The target was an ArsR family transcriptional regulator from Actinomycetes, possibly a single domain of it, and the binder was a nanobody of 114 residues. All structures and outcomes here were computed, and no affinity was measured.

Target sequence: MVDVFRALDDETRRLILDGLAERDGQTLFEICTMLTTRHGVGSSRQAISQHLAVLEDAGLVASERRGRTKVHHFNREPLAAIARRWPLTEEKPP

Starting nanobody: QVQLVESGGGLVQAEGSLRLSCLVSGDIDYINMMGWYRQAPGKQREFVARIFDSGLINYADSVRGRFTISKDNSKKTLYLQMGSLQPEDTAVYYCRLNTLYSYWGQGTQVTVSS

Backbone model:
């Protein structure tokens, strides 16, 4: 039961989102591989699965079953909501 | 002010069914996700089902195939159809609305007797 801000306040979770931003629809195994090979993160599959659960609970990751596997998508809508709350330019909606 | 009000809980015999409803009220300009969670006595609150604004749905493994989450945007209502209920499904069920923040309902008691 973690909000978006707390979910983003972890380096490994941000690296997971970076990886999904580059290639969406990854399995737990693919995410673990990317973290190890690209970033030197040696966290266990259990630890990464827990990070994914936190991101899913915050609504930043959406998972779906594709056949016998589970794939993870980066849901960027909460980031757009942050930008709408504090826009780079001060514009009022019509 | 956003408010969530659950209803539809009660006492039901094992293998029975219940349909939970969650009415959302207040000024809401953005919804990312809605979901159901539950808390059994002496346990931590756990995820049951969620539905994203895109329509993508997730279920906890323990309820997959028995529970169905759905929503009716015109009525601003989230539903949880619970079938094949077992005593271990006994819990307080909470509705959750996810925006940038989480909003929670007060909970509705579901009791499954053998």
């Amino acid at each position: 039961m973690v909000d978006v801000f707390r979910a983003l306040d972890d380096e490994t979770r941000r690296l997971i989102l970076d990886g999904l931003a580059e290639r969406d629809g990854q399995t737990l195994f693919e995410i673990c591989t990317m973290l190890t090979t690209r970033h030197g993160v040696g966290s266990s599959r259990q630890a990464i699965s827990q990070h994914l659960a936190v991101l899913e609970d915050a609504g930043l990751v959406a998972s779906e079953r594709r056949g016998r596997t589970k794939v993870h998508h980066f849901n960027r809508e909460p980031l757009a909501a942050i930008a709408r709350r504090w826009p780079l330019t001060e514009e009022k909606p019509p | 002010q956003v408010q969530l009000v659950e209803s539809g809980g009660g006492l039901v015999q094992a293998e029975g069914s219940l349909r939970l409803s969650c009415l959302v009220s207040g000024d809401i300009d953005y919804i990312n996700m809605m979901g159901w969670y539950r808390q059994a006595p002496g346990k931590q609150r756990e995820f049951v089902a969620r539905i994203f604004d895109s329509g993508l749905i997730n279920y906890a493994d323990s309820v997959r195939g028995r529970f169905t989450i759905s929503k009716d945007n015109s009525k601003k209502t989230l539903y949880l159809q619970m079938g094949s209920l077992q005593p271990e499904d006994t819990a307080v069920y909470y509705c959750r609305l996810n925006t940038l923040y989480s909003y929670w309902g007060q909970g509705t008691q579901v009791t499954v007797s053998s």

Numbering is sequential along each chain, not by an antibody scheme. Residues belong to the binder unless identified as the target's.

The starting design lay across two target helices and an adjoining strand. In CDR3, L100 and Y101 met target F5, with L100 also resting on the helix carrying P78, A81 and I82. CDR1 touched that helix and the loops at target G59 and N75, while CDR2 followed the strand from A62 to E64. R50 and R96 both paired with target D57, and framework residues covered target M1.

## Step 1: N58F

N58, in CDR2, hydrogen-bonded to the backbone of target S63. With phenylalanine there, the design underperformed badly in silico, and no reliable pose emerged. A bulky ring that cannot form that bond may fit poorly beside the strand.

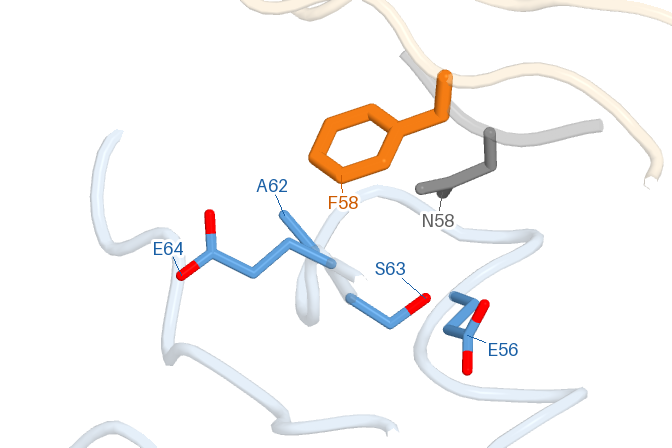
N58F, overlooking target E56, A62, S63 and E64, with the old side chain gray, the new one orange and target residues blue. The close-ups each come from a single predicted structure, whose polar contacts are dashed; the discussion ignores those that don't recur across predictions.

## Step 2: F52L and N58S

These CDR2 substitutions replaced F52, which lay against target G59 and A62, and N58, the partner of target S63. The pair was predicted to be harmful. S58 kept the backbone bond, but L52 touched target N75 instead, so leaving G59 and A62 may have been the cost.

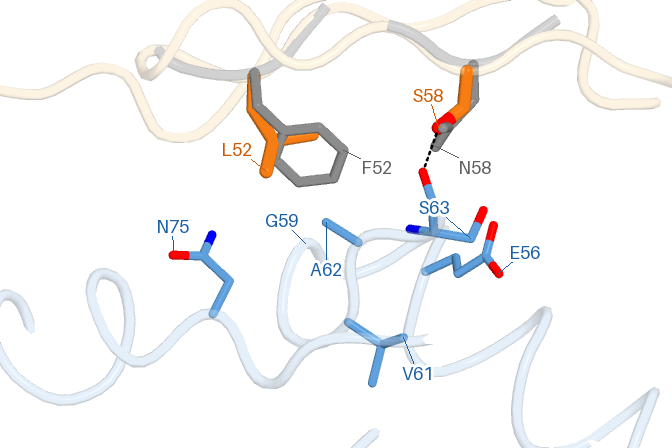
F52L and N58S with target E56, G59, A62, S63 and N75.

## Step 3: R96Q

R96, in CDR3, made a salt bridge and a backbone hydrogen bond with target D57. Glutamine was predicted to be harmless, though it was not adopted. It kept the backbone bond, and N98 and L100 gained bonds to the target backbone, suggesting that the salt bridge was replaceable.

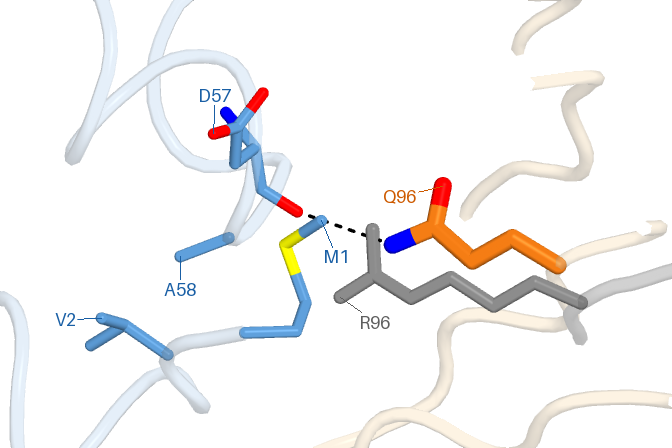
R96Q near target M1, D57 and A58.

## Step 4: L56I and L100I

L56, in CDR2, touched target A62 and E64, while L100 sat among target F5, P78, A81 and I82. Changing both to isoleucine left the score about level, and the starting design stayed. Contacts with target E64 and A81 disappeared, but similar hydrophobic bulk apparently sufficed.

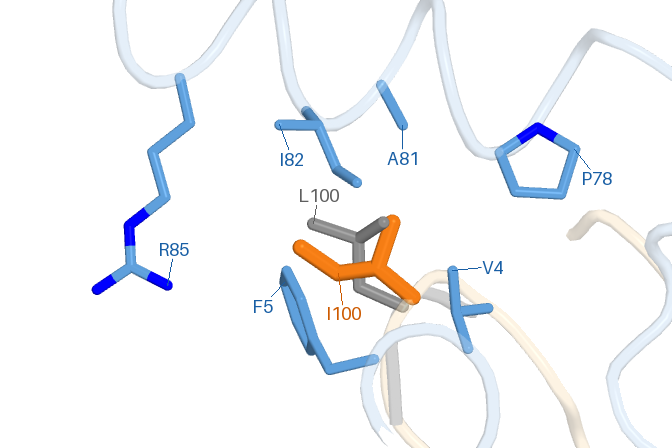
L100I among target F5, P78, A81 and I82.

## Step 5: L56F and R96E

L56 again gave up its place on target A62 and E64, and R96 its pairing with target D57. This variant was expected to be a much weaker binder and had no dependable pose. Glutamate could repel D57, although the larger ring at 56 might also have contributed.

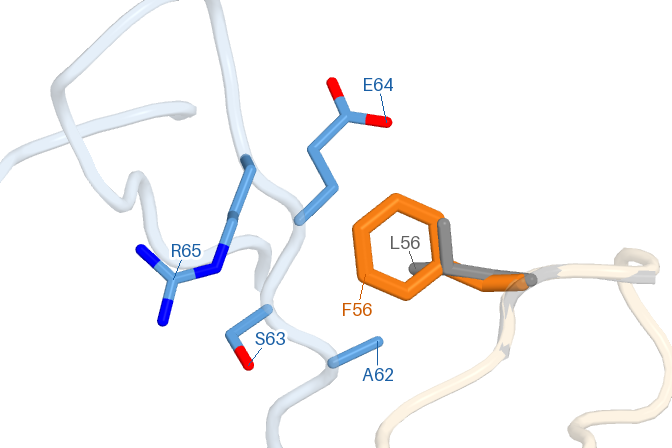
L56F, laid onto the earlier pose, beside target A62, S63, E64 and R65.

## Step 6: Y101D

Y101, in CDR3, leaned on target F5 and hydrogen-bonded to target R85. Aspartate brought a predicted gain, and this variant became the working design. D101 held no consistent target contact, so the contacts did not explain the result. A negative charge near R85 was one possible advantage.

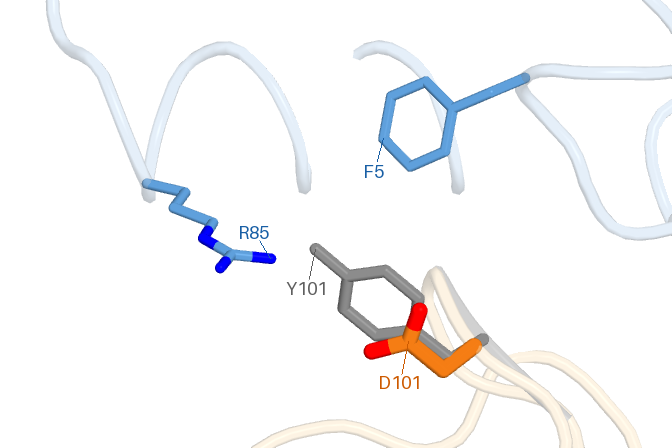
Y101D with target F5 and R85.

## Step 7: Y30M

Y30, in CDR1, rested on target E77 and A81. Methionine was inferior to the working design by the score. It reached target R84 instead, and L100 traded target P78 for R85. Losing hold of the E77 end of this helix may have mattered.

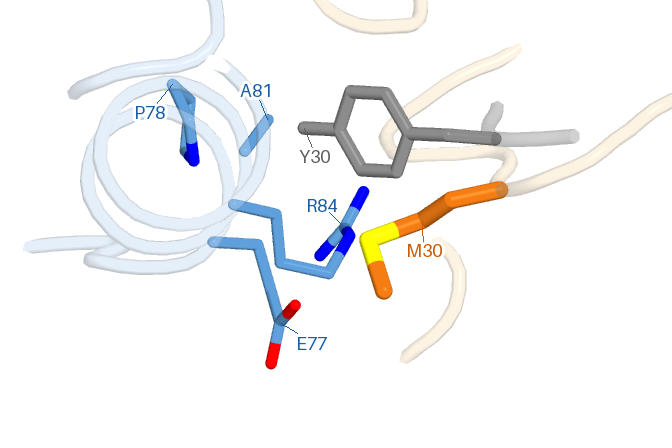
Y30M along target E77, P78, A81 and R84.

## Step 8: Y30F

The same tyrosine, over target E77 and A81, next lost only its hydroxyl. The prediction was essentially unchanged, and tyrosine stayed. F30 kept both contacts and added target P78, so the hydroxyl seemed dispensable.

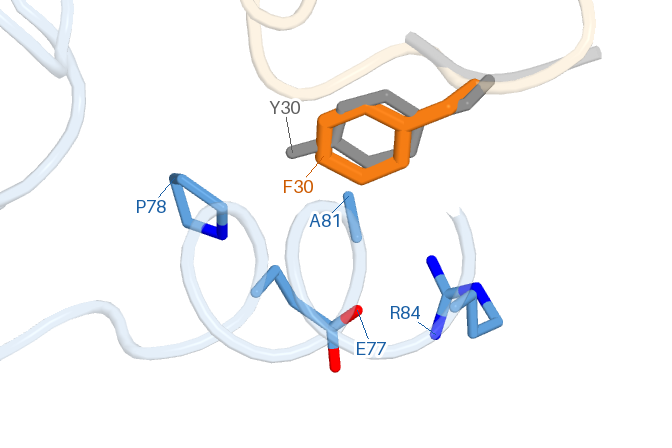
Y30F beside target E77, P78, A81 and R84.

## Step 9: N58S

Serine alone now replaced the asparagine bonded to target S63. It outperformed the working design in silico and was carried forward. S58 only grazed S63, while F52 added contact with target N75. A smaller side chain may have let CDR2 settle, which also cast suspicion on F52L in step 2, albeit in a different background.

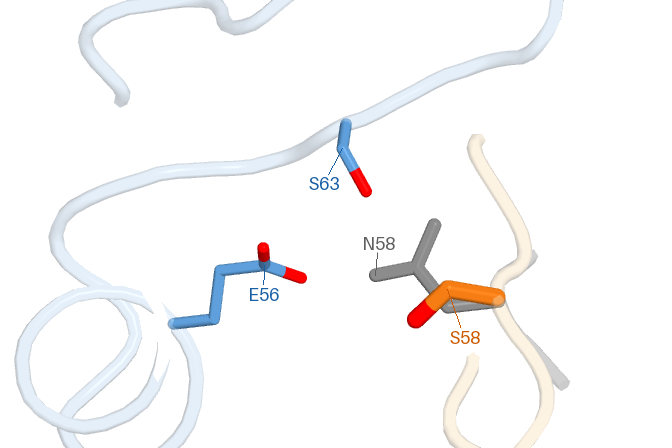
N58S near target E56 and S63.

## Step 10: M33T and L100H

M33, in CDR1, brushed target E56, D57 and G59, and L100 lay on target P78, A81 and I82. Substituting both produced a large predicted loss. T33 scarcely reached G59, while H100 left P78, touched target F5 and hydrogen-bonded to target R85. Either a short residue at 33 or a polar ring in a hydrophobic patch could have been responsible.

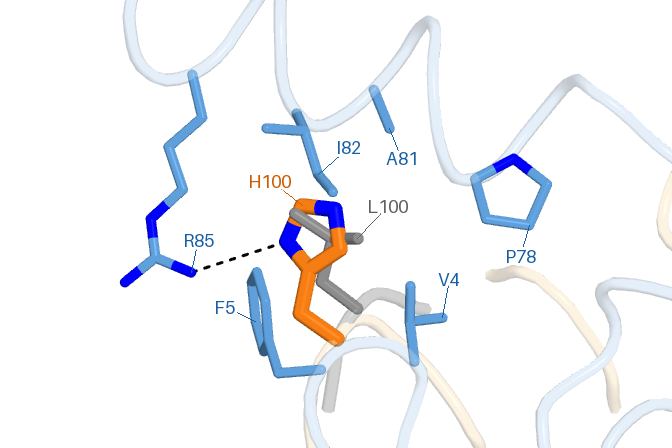
L100H among target F5, P78, A81, I82 and R85.

## Step 11: Y30K and M33Y

Both substitutions fell in CDR1, where Y30 covered target E77 and A81 and M33 made only glancing contact around target D57. The pair was superior by the score and entered the working design. K30 lay along target E77 and R84, while Y33 packed against D57 and G59 and hydrogen-bonded to the D57 backbone. L100 also shifted from target P78 toward F5 and R85. The ring plausibly filled underused space, though neither substitution was tested alone.

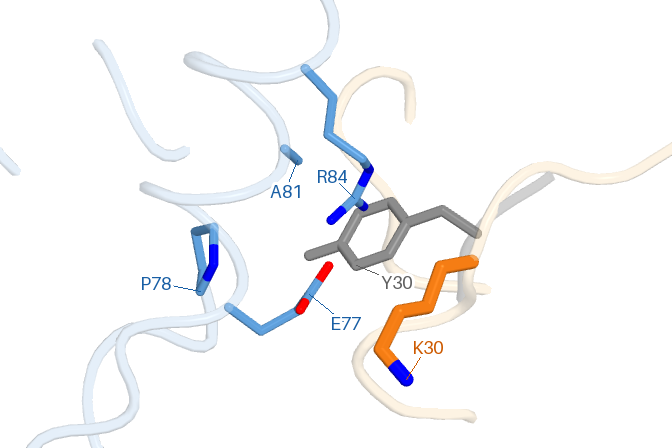
Y30K with target E77, P78, A81 and R84.

## Step 12: N98W

N98, in CDR3, sat at the fringe of target D57, A58 and G59. Tryptophan was predicted to be very harmful. It reached target V4, A58 and P78, but Y33 lost its packing on D57. The large ring probably disturbed a more valuable neighbor.

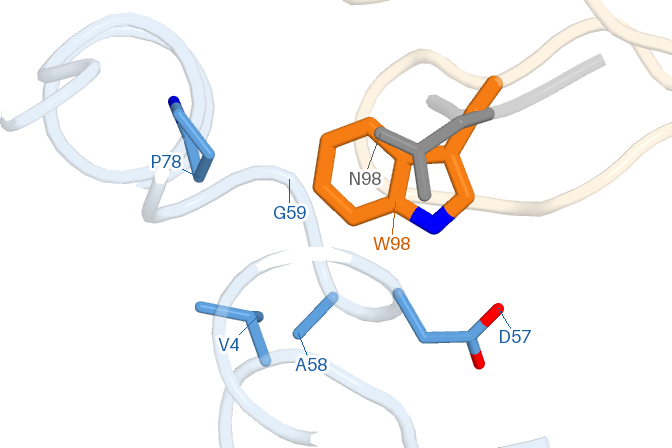
N98W amid target V4, D57, A58, G59 and P78.

## Step 13: Y33A

Alanine removed the ring that lay on target D57 and G59 and bonded to the D57 backbone. The design was expected to bind far more weakly. A33 made no lasting contact, R50 lost its salt bridge to target E56, and L56 left target A62. Y33 therefore seemed to steady the surrounding interface too.

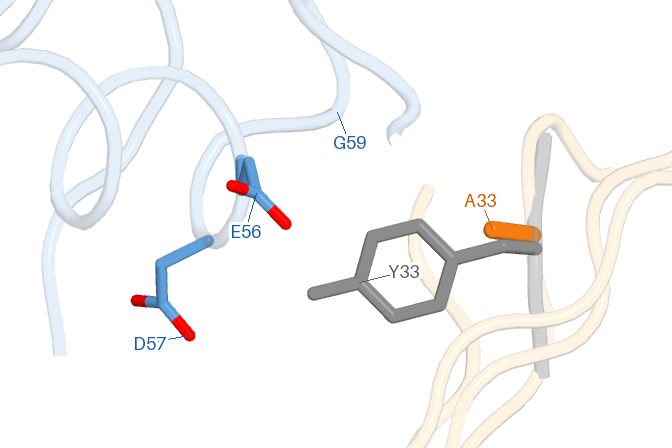
Y33A facing target E56, D57 and G59.

## Step 14: N32L and D101E

N32, in CDR1, hydrogen-bonded to target N75 and the G59 backbone, and D101 by now formed a salt bridge with target R85. The double substitution fell far below the working design in silico. L32 kept its packing on target E77 and P78 but could make neither bond. E101 had no stable contact, and L100 lost target F5 and R85. Either change could have carried the penalty.

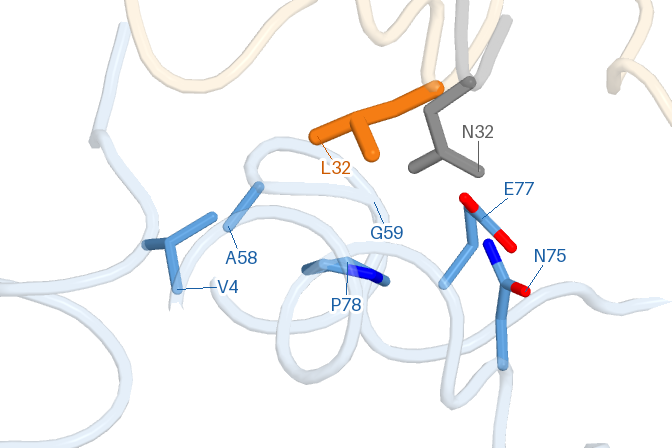
N32L near target G59, N75, E77 and P78.

## Step 15: L56I and R96F

L56 still touched target A62 and E64, and R96 still paired with target D57. Together these substitutions were predicted to be helpful, and both were kept. I56 retained A62, and F96 packed on target M1 as R45 left it. D29 gained a salt bridge with target R84, and N98 a bond to the target A58 backbone. Hydrophobic cover for M1 was a plausible benefit, but the two substitutions were not separated.

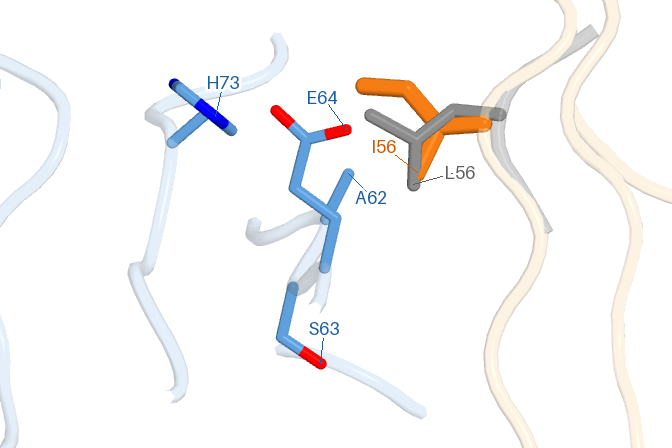
L56I beside target A62, S63, E64 and H73.

## Step 16: Y33F and L100I

Y33 bonded to the backbone of target D57, while L100 contacted target F5, A81, I82 and R85. The outcome was a predicted loss. F33 preserved the ring's packing without the hydrogen bond, and I100 no longer reached F5. Since L100I had been tolerated in step 4, the missing hydroxyl was a reasonable but unproven cause.

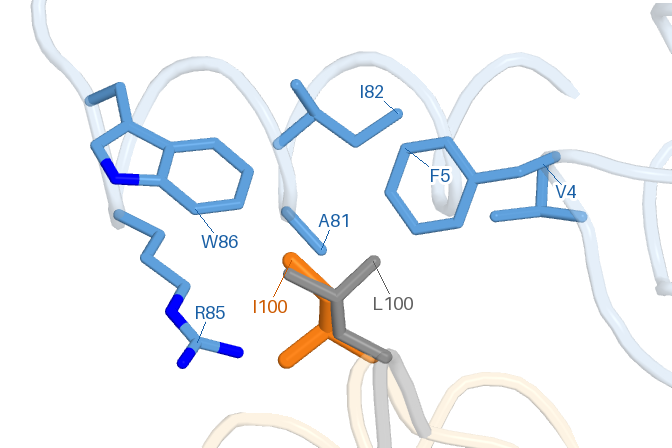
L100I with target F5, A81, I82 and R85.

## Step 17: Y33I and S58N

Isoleucine replaced the tyrosine on target D57 and G59, and asparagine returned where S58 skimmed target S63. The variant was far inferior by the score. N58 recovered its backbone bond, but I33 hardly met G59, N32 lost its bond to G59, and R50 let go of target E56. The resemblance to step 13 pointed toward the missing ring, although the reversal at 58 probably cost something too.

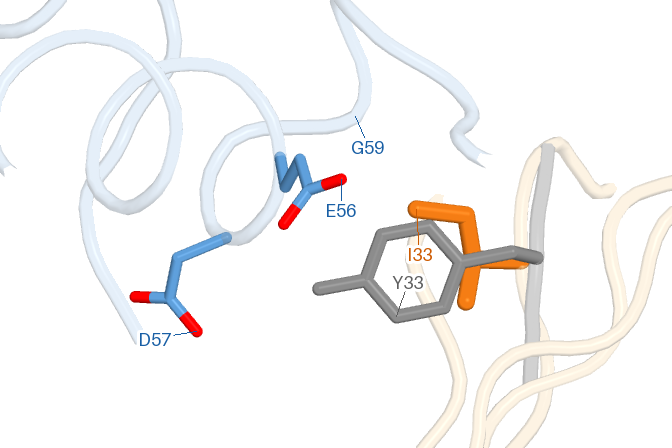
Y33I against target E56, D57 and G59.

## Step 18: R50N and I57V

In CDR2, R50 formed salt bridges with target E56 and D57, whereas I57 only brushed target S63. Substituting both gave a severe predicted loss, with no trustworthy pose. Removing the positive charge from that acidic pair was the likelier cause, though it was not isolated.

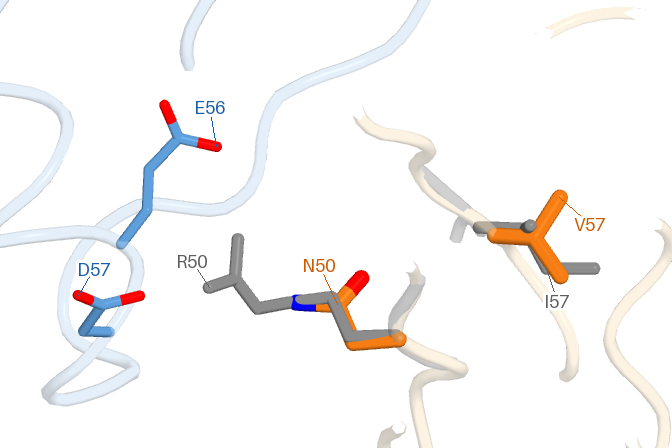
R50N and I57V, laid onto the earlier pose, with target E56 and D57.

## The resulting design

The best design came from step 15 and carried Y30K, M33Y, L56I, N58S, R96F and Y101D. It far outperformed the start in silico and had a confidently predicted interface.

Final nanobody: QVQLVESGGGLVQAEGSLRLSCLVSGDIDKINYMGWYRQAPGKQREFVARIFDSGIISYADSVRGRFTISKDNSKKTLYLQMGSLQPEDTAVYYCFLNTLDSYWGQGTQVTVSS

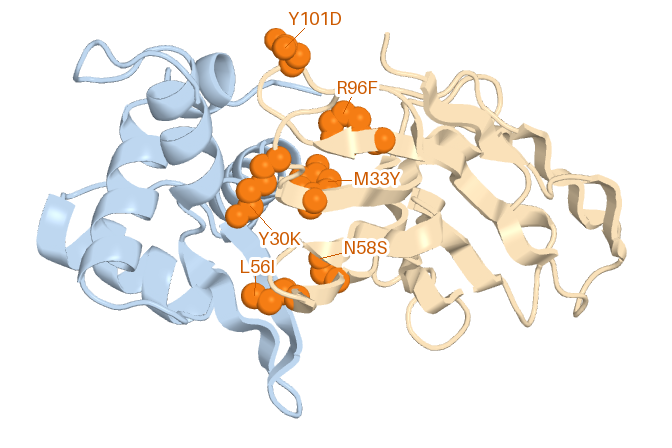
The final complex, with the target pale blue, the binder pale orange and the side chains that differ from the start as orange spheres.

## What the target wants

The predictions favored a polar center around target E56, D57 and G59. There, R50 supplied positive charge, Y33 a ring with a hydrogen-bonding hydroxyl, and N32 bonds to target G59 and N75. Hydrophobic side chains flanked it: L100 on target F5, A81 and I82, F52 and I56 by target A62, and F96 with framework Y37 and W104 on target M1. At the rim, K30, D29 and D101 complemented target E77, R84 and R85, respectively. Position 58 did best with serine.

The predictions disfavored large rings at 58 and 98, methionine at 30 and shrinking Y33. Variants that lost R50 or N32, or placed glutamate at 96 or histidine at 100, also fared badly, although each carried a second substitution.